Changes to a minibinder against a DUF892 family protein

The target was a DUF892 family protein from Bacteroidota, possibly a single domain of it. The site was a mostly helical surface, formed by a stretch early in the chain and the region near the C-terminus.

Target sequence: MNATNIQDFSTLLQRLWSIENLLVEAMPGMIEKASNLGLQKSLAHHFEETRQHKVAIEAICKQLGIDPTGGEPDMGLQEILKQGDKELSKGSAETSGEEIDAILINNALQVEQYEMDAYMPAGDAAEFAGFEGVSQRLRLTLAEERQADTKLRFLLKSLYSPTAEIGQMGN

Starting binder, 78 residues: MSERERLARRLREAVGSADVDRMFETVDEILARYPDPREFFRDAVRAHRGNPQALKRIAALAEEADPDAAAGLFRDEQ

In silico complex, binder last:
Amino acid sequence: MNATNIQDFSTLLQRLWSIENLLVEAMPGMIEKASNLGLQKSLAHHFEETRQHKVAIEAICKQLGIDPTGGEPDMGLQEILKQGDKELSKGSAETSGEEIDAILINNALQVEQYEMDAYMPAGDAAEFAGFEGVSQRLRLTLAEERQADTKLRFLLKSLYSPTAEIGQMGN
Amino acid sequence: MSERERLARRLREAVGSADVDRMFETVDEILARYPDPREFFRDAVRAHRGNPQALKRIAALAEEADPDAAAGLFRDEQ
């Protein structure tokens, strides 16, 4: 492994750290706004996962002699979060909890897709560079983000299931 | 209490409390040990008769875990 490969990989890790740090800062507000109990619990659980993802990146950076805070705040994620805030600000006191929950879920789904798009090339880069343990750790986080995406899609489906279907199930 | 009964109870309870993470953990554990999860979902449906929100969660969960299991879940001869 040469110095150029390490510097390129440093940039990817710093990006991941910025993404997770921004989410650690944003998620408590999302949890507070959620009205559906299942959504609140799922966001709280994923917030703890997000904190652990940040710790994992910090540990990887320490092992490799990289400053995880050495990059710029991730503008792509900031834009996604700003768009979610903009959607929430269009609401009023009469906006239903279900409408707020749908905005939160759709914004969180955009976040999860953004994270998966960031972790996949980082995991590939670690593997290419021969950092097998680092690659496995990053792919574990990728799998957790995929599962978070699946849980969010489950929650959205649960909010919008047709009444006719439910009547048939309920007997 | 058997392992099967423990998992069935966990699924019923997680569905009832809307504990999404527990639902997914329980289904993962069920699928790791039992090739056919259909009776676990049927048990959950029976336990939550008359609770439309719980039934919505079971339907969505079954579809995510095993679409074939979901297809037969709510027949009259359950």

Every structure and binding outcome here came from prediction, and nothing was measured.

In the starting model, binder Val20, Met23 and Phe24 of helix 2 and Arg57, Ala60 and Leu61 of helix 4 gathered around target Phe154. Binder Asp21 formed a salt bridge with target Lys151 and a hydrogen bond with His45. Each candidate was made from the template, meaning the best design so far, and compared with it.

The first candidate carried Arg49Asp, in a binder loop where the arginine grazed target Asn171. With this change, the predicted complex seemed far more loosely bound. No reliable pose emerged. Reversing the charge near the target's C-terminus may have been unfavorable, but so faint a contact hardly explained the size of the loss.

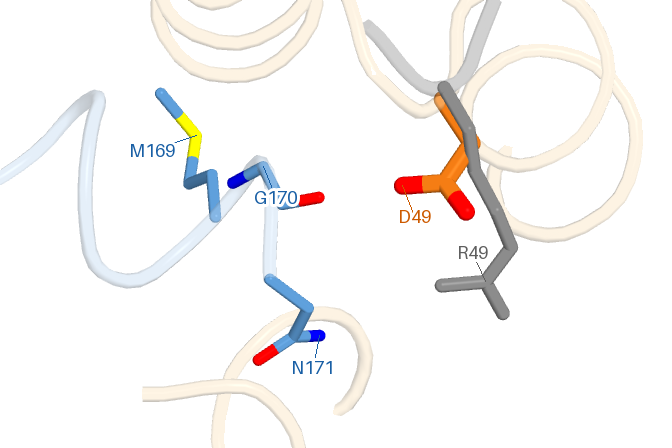
Arg49Asp overlaid on the template pose near target Met169, Gly170 and Asn171, with the old side chain gray, the new one orange and target residues blue. In every panel, a dashed line is a polar contact in that particular model; only those that persist from model to model count as bonds in the text.

Asp19Tyr and Lys56Leu came together. Loop residue Asp19 had brushed target Lys41, and Lys56 on helix 4 had rested against target Ser161 and Ile166. The pair probably left the binder holding the target much less tightly in the model. Its placement was uncertain, and the cost of turning either charged residue hydrophobic could not be separated from the other.

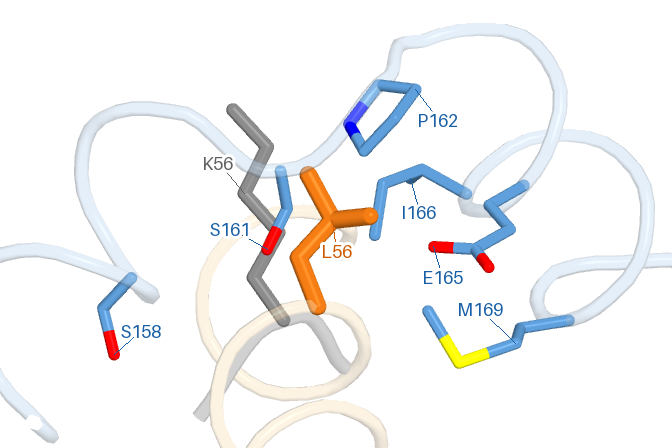
Lys56Leu overlaid on the template pose near target Ser158, Ser161 and Ile166.

Asp21Gln and Phe24Pro both fell in helix 2. Asp21 had engaged target His45 and Lys151, while Phe24 had lain against Thr150, Lys151 and Phe154. Versus the template, this variant was predicted to be by far the weaker binder. It had no dependable pose. Glutamine lacks the charge for a salt bridge, and proline both removes the aromatic ring and disrupts helices, so either could have been responsible.

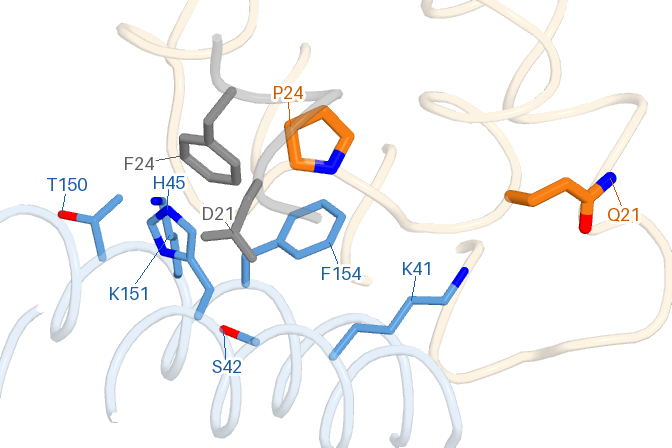
Asp21Gln and Phe24Pro overlaid on the template pose near target His45, Thr150, Lys151 and Phe154.

Lys56Ile was paired with Glu64Met on helix 4. Lys56 had contacted target Ser161 and Ile166, and Glu64 had only skimmed Thr150. Against the target, this form was predicted to perform on a par with the template, which stayed in place. Ile56 met target Ser158, Thr163 and Ile166, while Met64 settled against Thr150, Arg153 and Phe154. Either both changes mattered little or their effects cancelled.

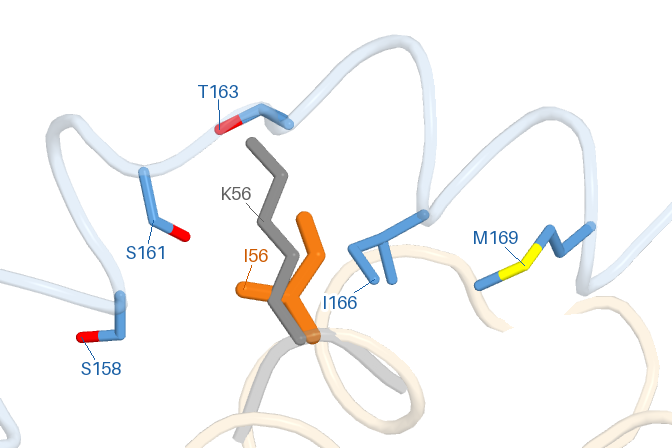
Lys56Ile with target Ser158, Ser161, Thr163 and Ile166.

Ser17Asn altered a helix 1 residue whose backbone hydrogen-bonded to target Lys41. Edited this way, the binder was expected to bind about as strongly, and the change was not kept. Asn17 made the same bond, presumably because a main-chain interaction depends little on which small polar side chain is attached.

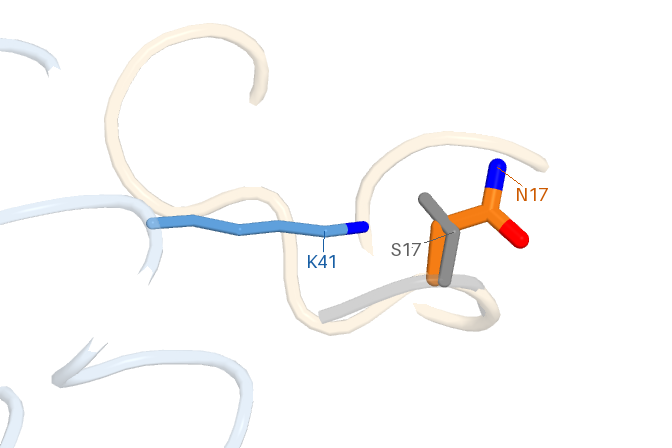
Ser17Asn with target Lys41.

Gln78Glu changed the binder's last residue, which had lightly touched target Asn171. Predicted binding remained comparable, and the template was retained. Glu78 had no lasting contact with the target, suggesting that this tail position contributed little.

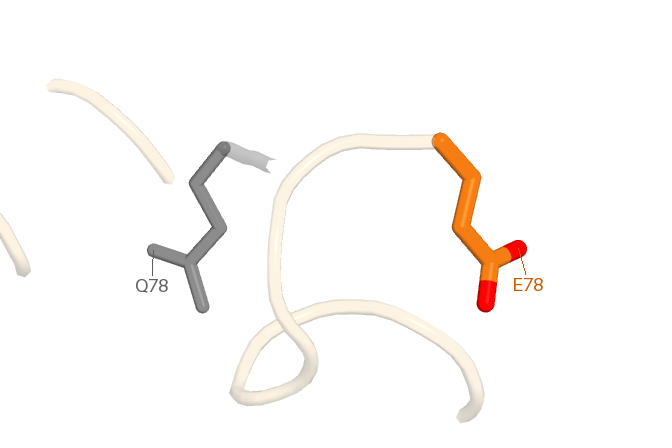
Gln78Glu, with the old binder overlaid on the new pose and no target residue near enough to draw.

Glu64Met was then tried alone, replacing the helix 4 glutamate that skimmed target Thr150. The modelled complex seemed far more tightly bound, and this candidate became the template. Met64 lay against target Thr150, Arg153, Phe154 and Lys157. A flexible, nonpolar side chain probably covered the phenyl ring and the neighboring hydrocarbon stems better than a carboxylate, which is costly to bury. The result also implied that Lys56Ile had offset this gain in the earlier pairing.

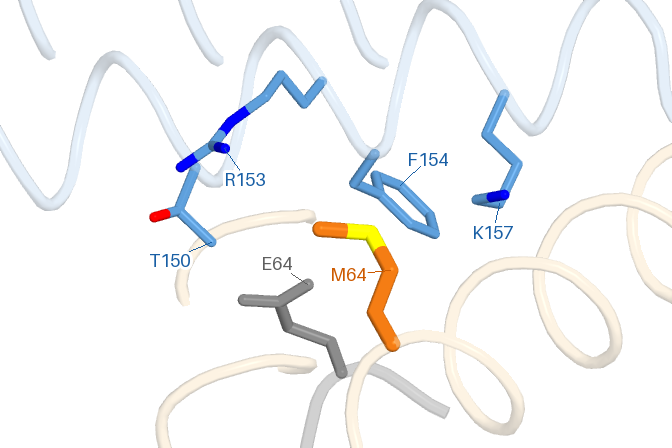
Glu64Met with target Thr150, Arg153, Phe154 and Lys157.

Leu55Ala shortened a helix 4 residue that leaned on target Ile166. In the prediction, this left the binder holding the target much less tightly. Ala55 made no stable target contact, and a new salt bridge between binder Glu63 and target Lys157 did not compensate. A methyl group was probably too short to maintain the hydrophobic contact.

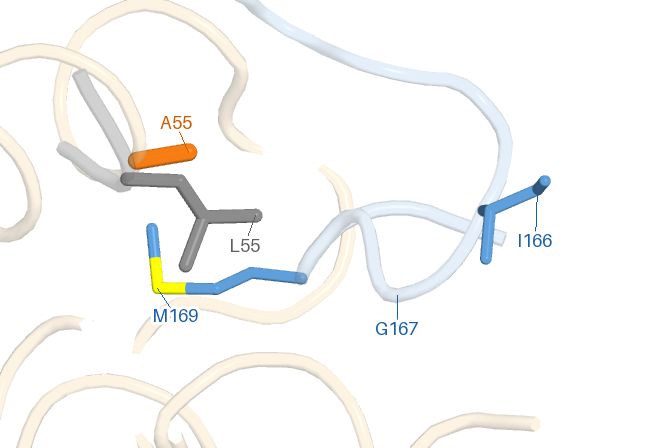
Leu55Ala with target Ile166, Gly167 and Met169.

Phe24Asn was combined with Asp76Leu. Phe24 on helix 2 had covered target Thr150, Lys151 and Phe154, whereas Asp76 in the tail had no consistent partner. Compared with the template, the variant was predicted to be a much weaker binder. The pose shifted, Asn24 lost hold of the target, and Leu76 only brushed target Glu165 and Gln168. Binder Val45 gained contacts, but Arg57 left target Phe154. Losing the aromatic ring was the likelier cause, although it was not tested alone.

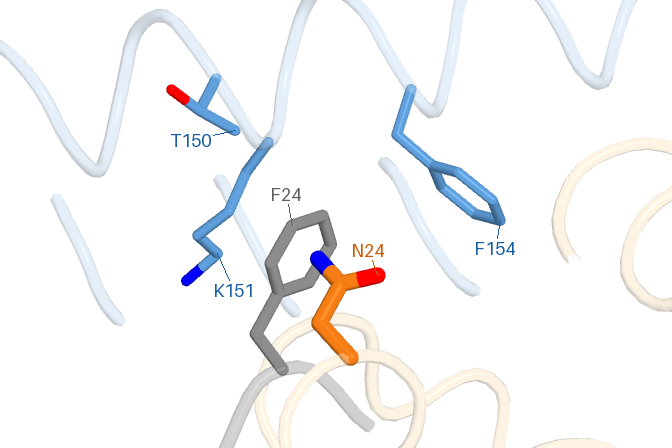
Phe24Asn with target Thr150, Lys151 and Phe154.

Arg33Gly came with Lys56Arg. Arg33 on helix 2 had no regular target contact, and Lys56 in this template lay along target Ser161 and Thr163. This form was predicted to perform far worse than the template. No convincing pose was found. Glycine may have destabilized the helix, or arginine's broader tip may have fitted poorly despite preserving the charge.

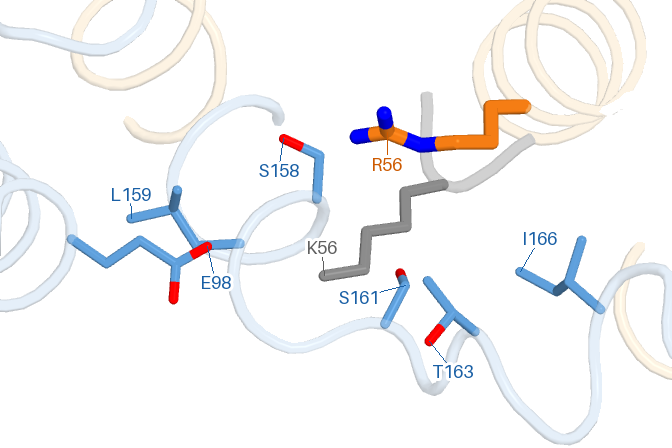
Lys56Arg overlaid on the template pose near target Glu98, Ser161, Thr163 and Ile166.

Ala60Gln replaced a helix 4 residue nestled against target Phe154, Lys157 and Ser158. So edited, the binder was expected to bind much less strongly. Gln60 hydrogen-bonded to the backbone of Phe154 and still touched that residue and Ser158. However, binder Ala18, Val20 and Arg57 lost their respective contacts with target Leu37, Gly38 and Phe154. The longer side chain probably pushed the surfaces apart, costing more than its hydrogen bond gained.

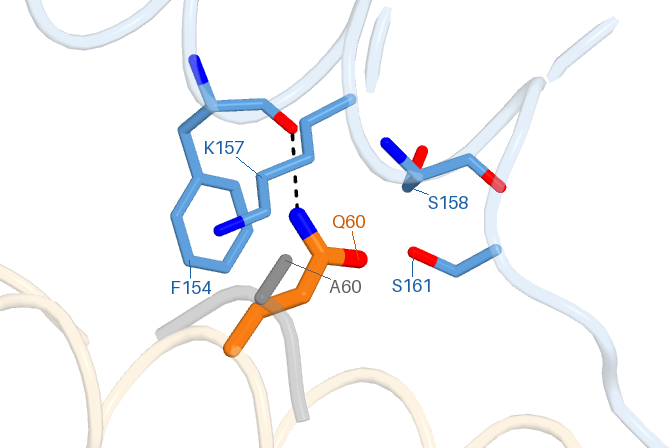
Ala60Gln with target Phe154, Lys157 and Ser158.

Leu55Lys and Met64Leu both altered helix 4. Leu55 had touched target Ile166, and Met64 had spanned Thr150, Arg153, Phe154 and Lys157. Predicted binding deteriorated sharply. The binder could not be placed with confidence. A charge beside Ile166 would plausibly hurt, in keeping with the alanine result at position 55, but branched leucine might also have lacked methionine's reach.

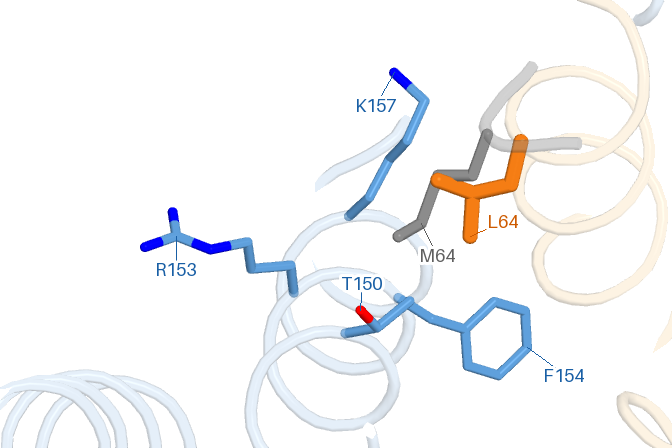
Met64Leu with target Thr150, Arg153, Phe154 and Lys157.

Met23Leu exchanged a helix 2 residue that rested on target Phe154. With it, the computed complex seemed far more loosely bound. Leu23 still touched Phe154, but the backbone hydrogen bond from binder Ser17 to target Lys41 disappeared. Branching may have disturbed the local fit, though the contacts only partly explained so large an effect.

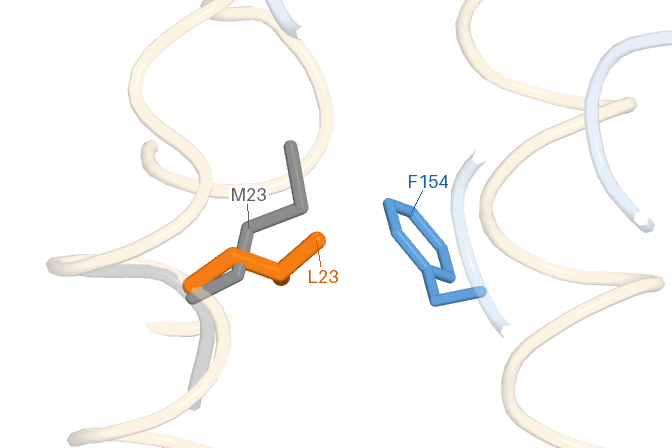
Met23Leu with target Phe154.

Arg49Lys was paired with Glu63Arg. Loop residue Arg49 now lay against target Asn171, and Glu63 on helix 4 just reached Lys157. Together, the changes probably left the binder less tightly attached in the model. Lys49 only grazed Asn171, and Arg63 found no stable partner. Repulsion between Arg63 and target Lys157 was a plausible cause, as was the reduced loop contact.

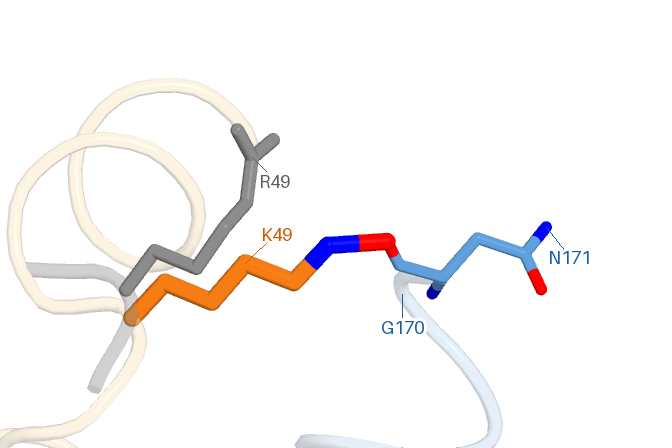
Arg49Lys with target Gly170 and Asn171.

Leu61Phe enlarged a helix 4 residue in contact with target Phe154. Versus the template, this variant was predicted to be the weaker binder. Phe61 kept the contact, and binder Asp21 added packing against target Lys151, so the contacts did not account for the decline. The rigid ring may have crowded its neighbors.

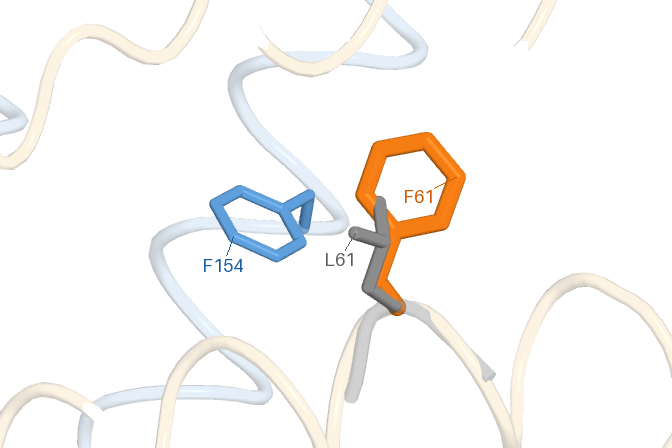
Leu61Phe with target Phe154.

Pro52Gln and Arg57Tyr were made together on helix 4, where Pro52 had touched target Thr163 and Arg57 had touched Phe154. This form was predicted to perform better against the target, and it became the template. Gln52 stayed on Thr163. Tyr57 lay against target Phe154 and Ser158 and hydrogen-bonded to Asn36 and the backbone of Gly38. Binder Gln53 also bonded to Asn36, and Glu63 formed a salt bridge with target Lys157, although Met64 lost target Arg153. Tyrosine's ring and hydroxyl plausibly linked the two parts of the site, but neither change was tested alone.

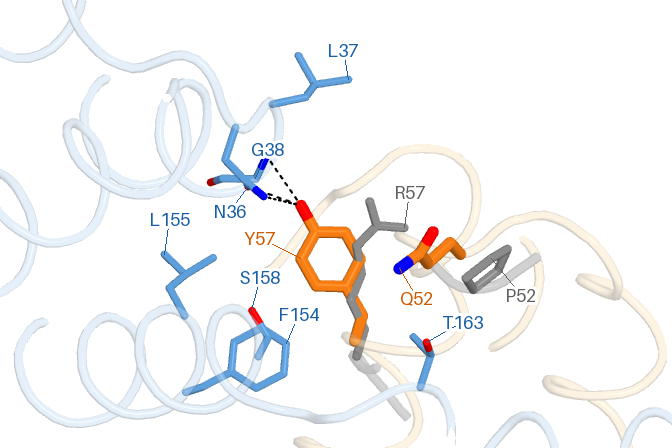
Arg57Tyr and Pro52Gln with target Asn36, Gly38, Phe154, Ser158 and Thr163.

Ala18Glu changed a binder loop residue that sat against target Leu37. With this change, the binder was expected to bind about as strongly, so the template stood. Glu18 kept the Leu37 contact and added a hydrogen bond to the backbone of target Gly38. That bond may only have repaid the cost of taking water away from the carboxylate.

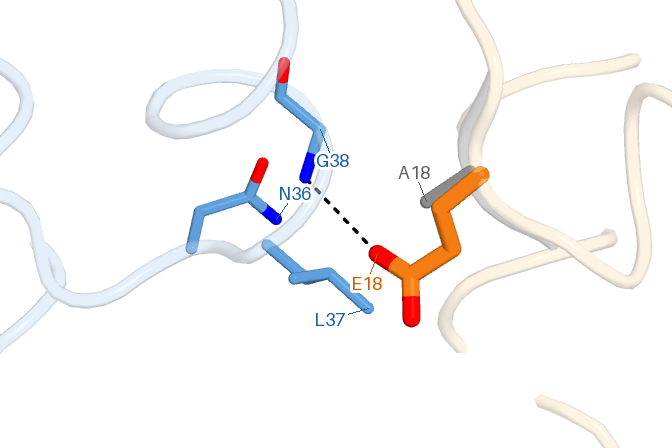
Ala18Glu with target Asn36, Leu37 and Gly38.

The best design carried Pro52Gln, Arg57Tyr and Glu64Met. It had a confidently modelled interface and was predicted to bind far better than the starting binder.

Final sequence: MSERERLARRLREAVGSADVDRMFETVDEILARYPDPREFFRDAVRAHRGNQQALKYIAALAEMADPDAAAGLFRDEQ

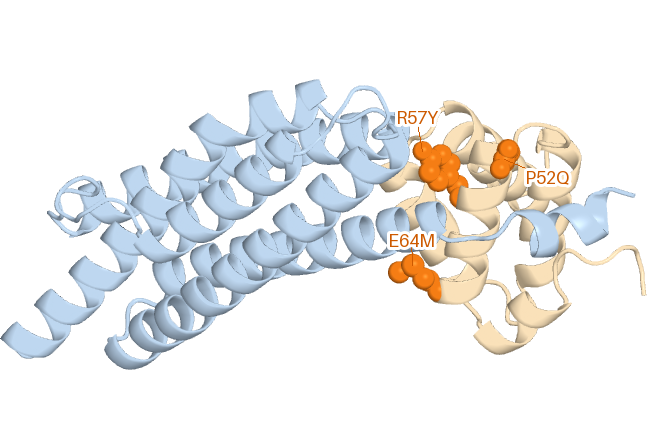
The whole final complex, with the target pale blue, the binder pale orange and side chains that differ from the start shown as orange spheres.

Overall, the predictions favored a closely fitted nonpolar shell around target Phe154, built from binder Val20, Met23, Phe24, Tyr57, Ala60, Leu61 and Met64. Shape mattered as well as hydrophobicity: methionine was preferred to glutamate at 64 and to leucine at 23, alanine to glutamine at 60, and leucine to phenylalanine at 61. A second hydrophobic contact, on target Ile166, called for a side chain with leucine's reach at binder position 55.

Around that core, the favored model placed binder Asp21 and Glu63 opposite target Lys151 and Lys157, binder Lys56 opposite target Glu98, and the Tyr57 hydroxyl toward target Asn36 and Gly38, though these roles were not tested singly. Binder positions 17, 18 and 78 tolerated the changes tried. The predictions argued against an acid at 49, added bulk at 60 or 61, shortening 55 and, less directly, replacing Phe24 or Lys56. They also gave no reason to trade close packing for an extra hydrogen bond or salt bridge.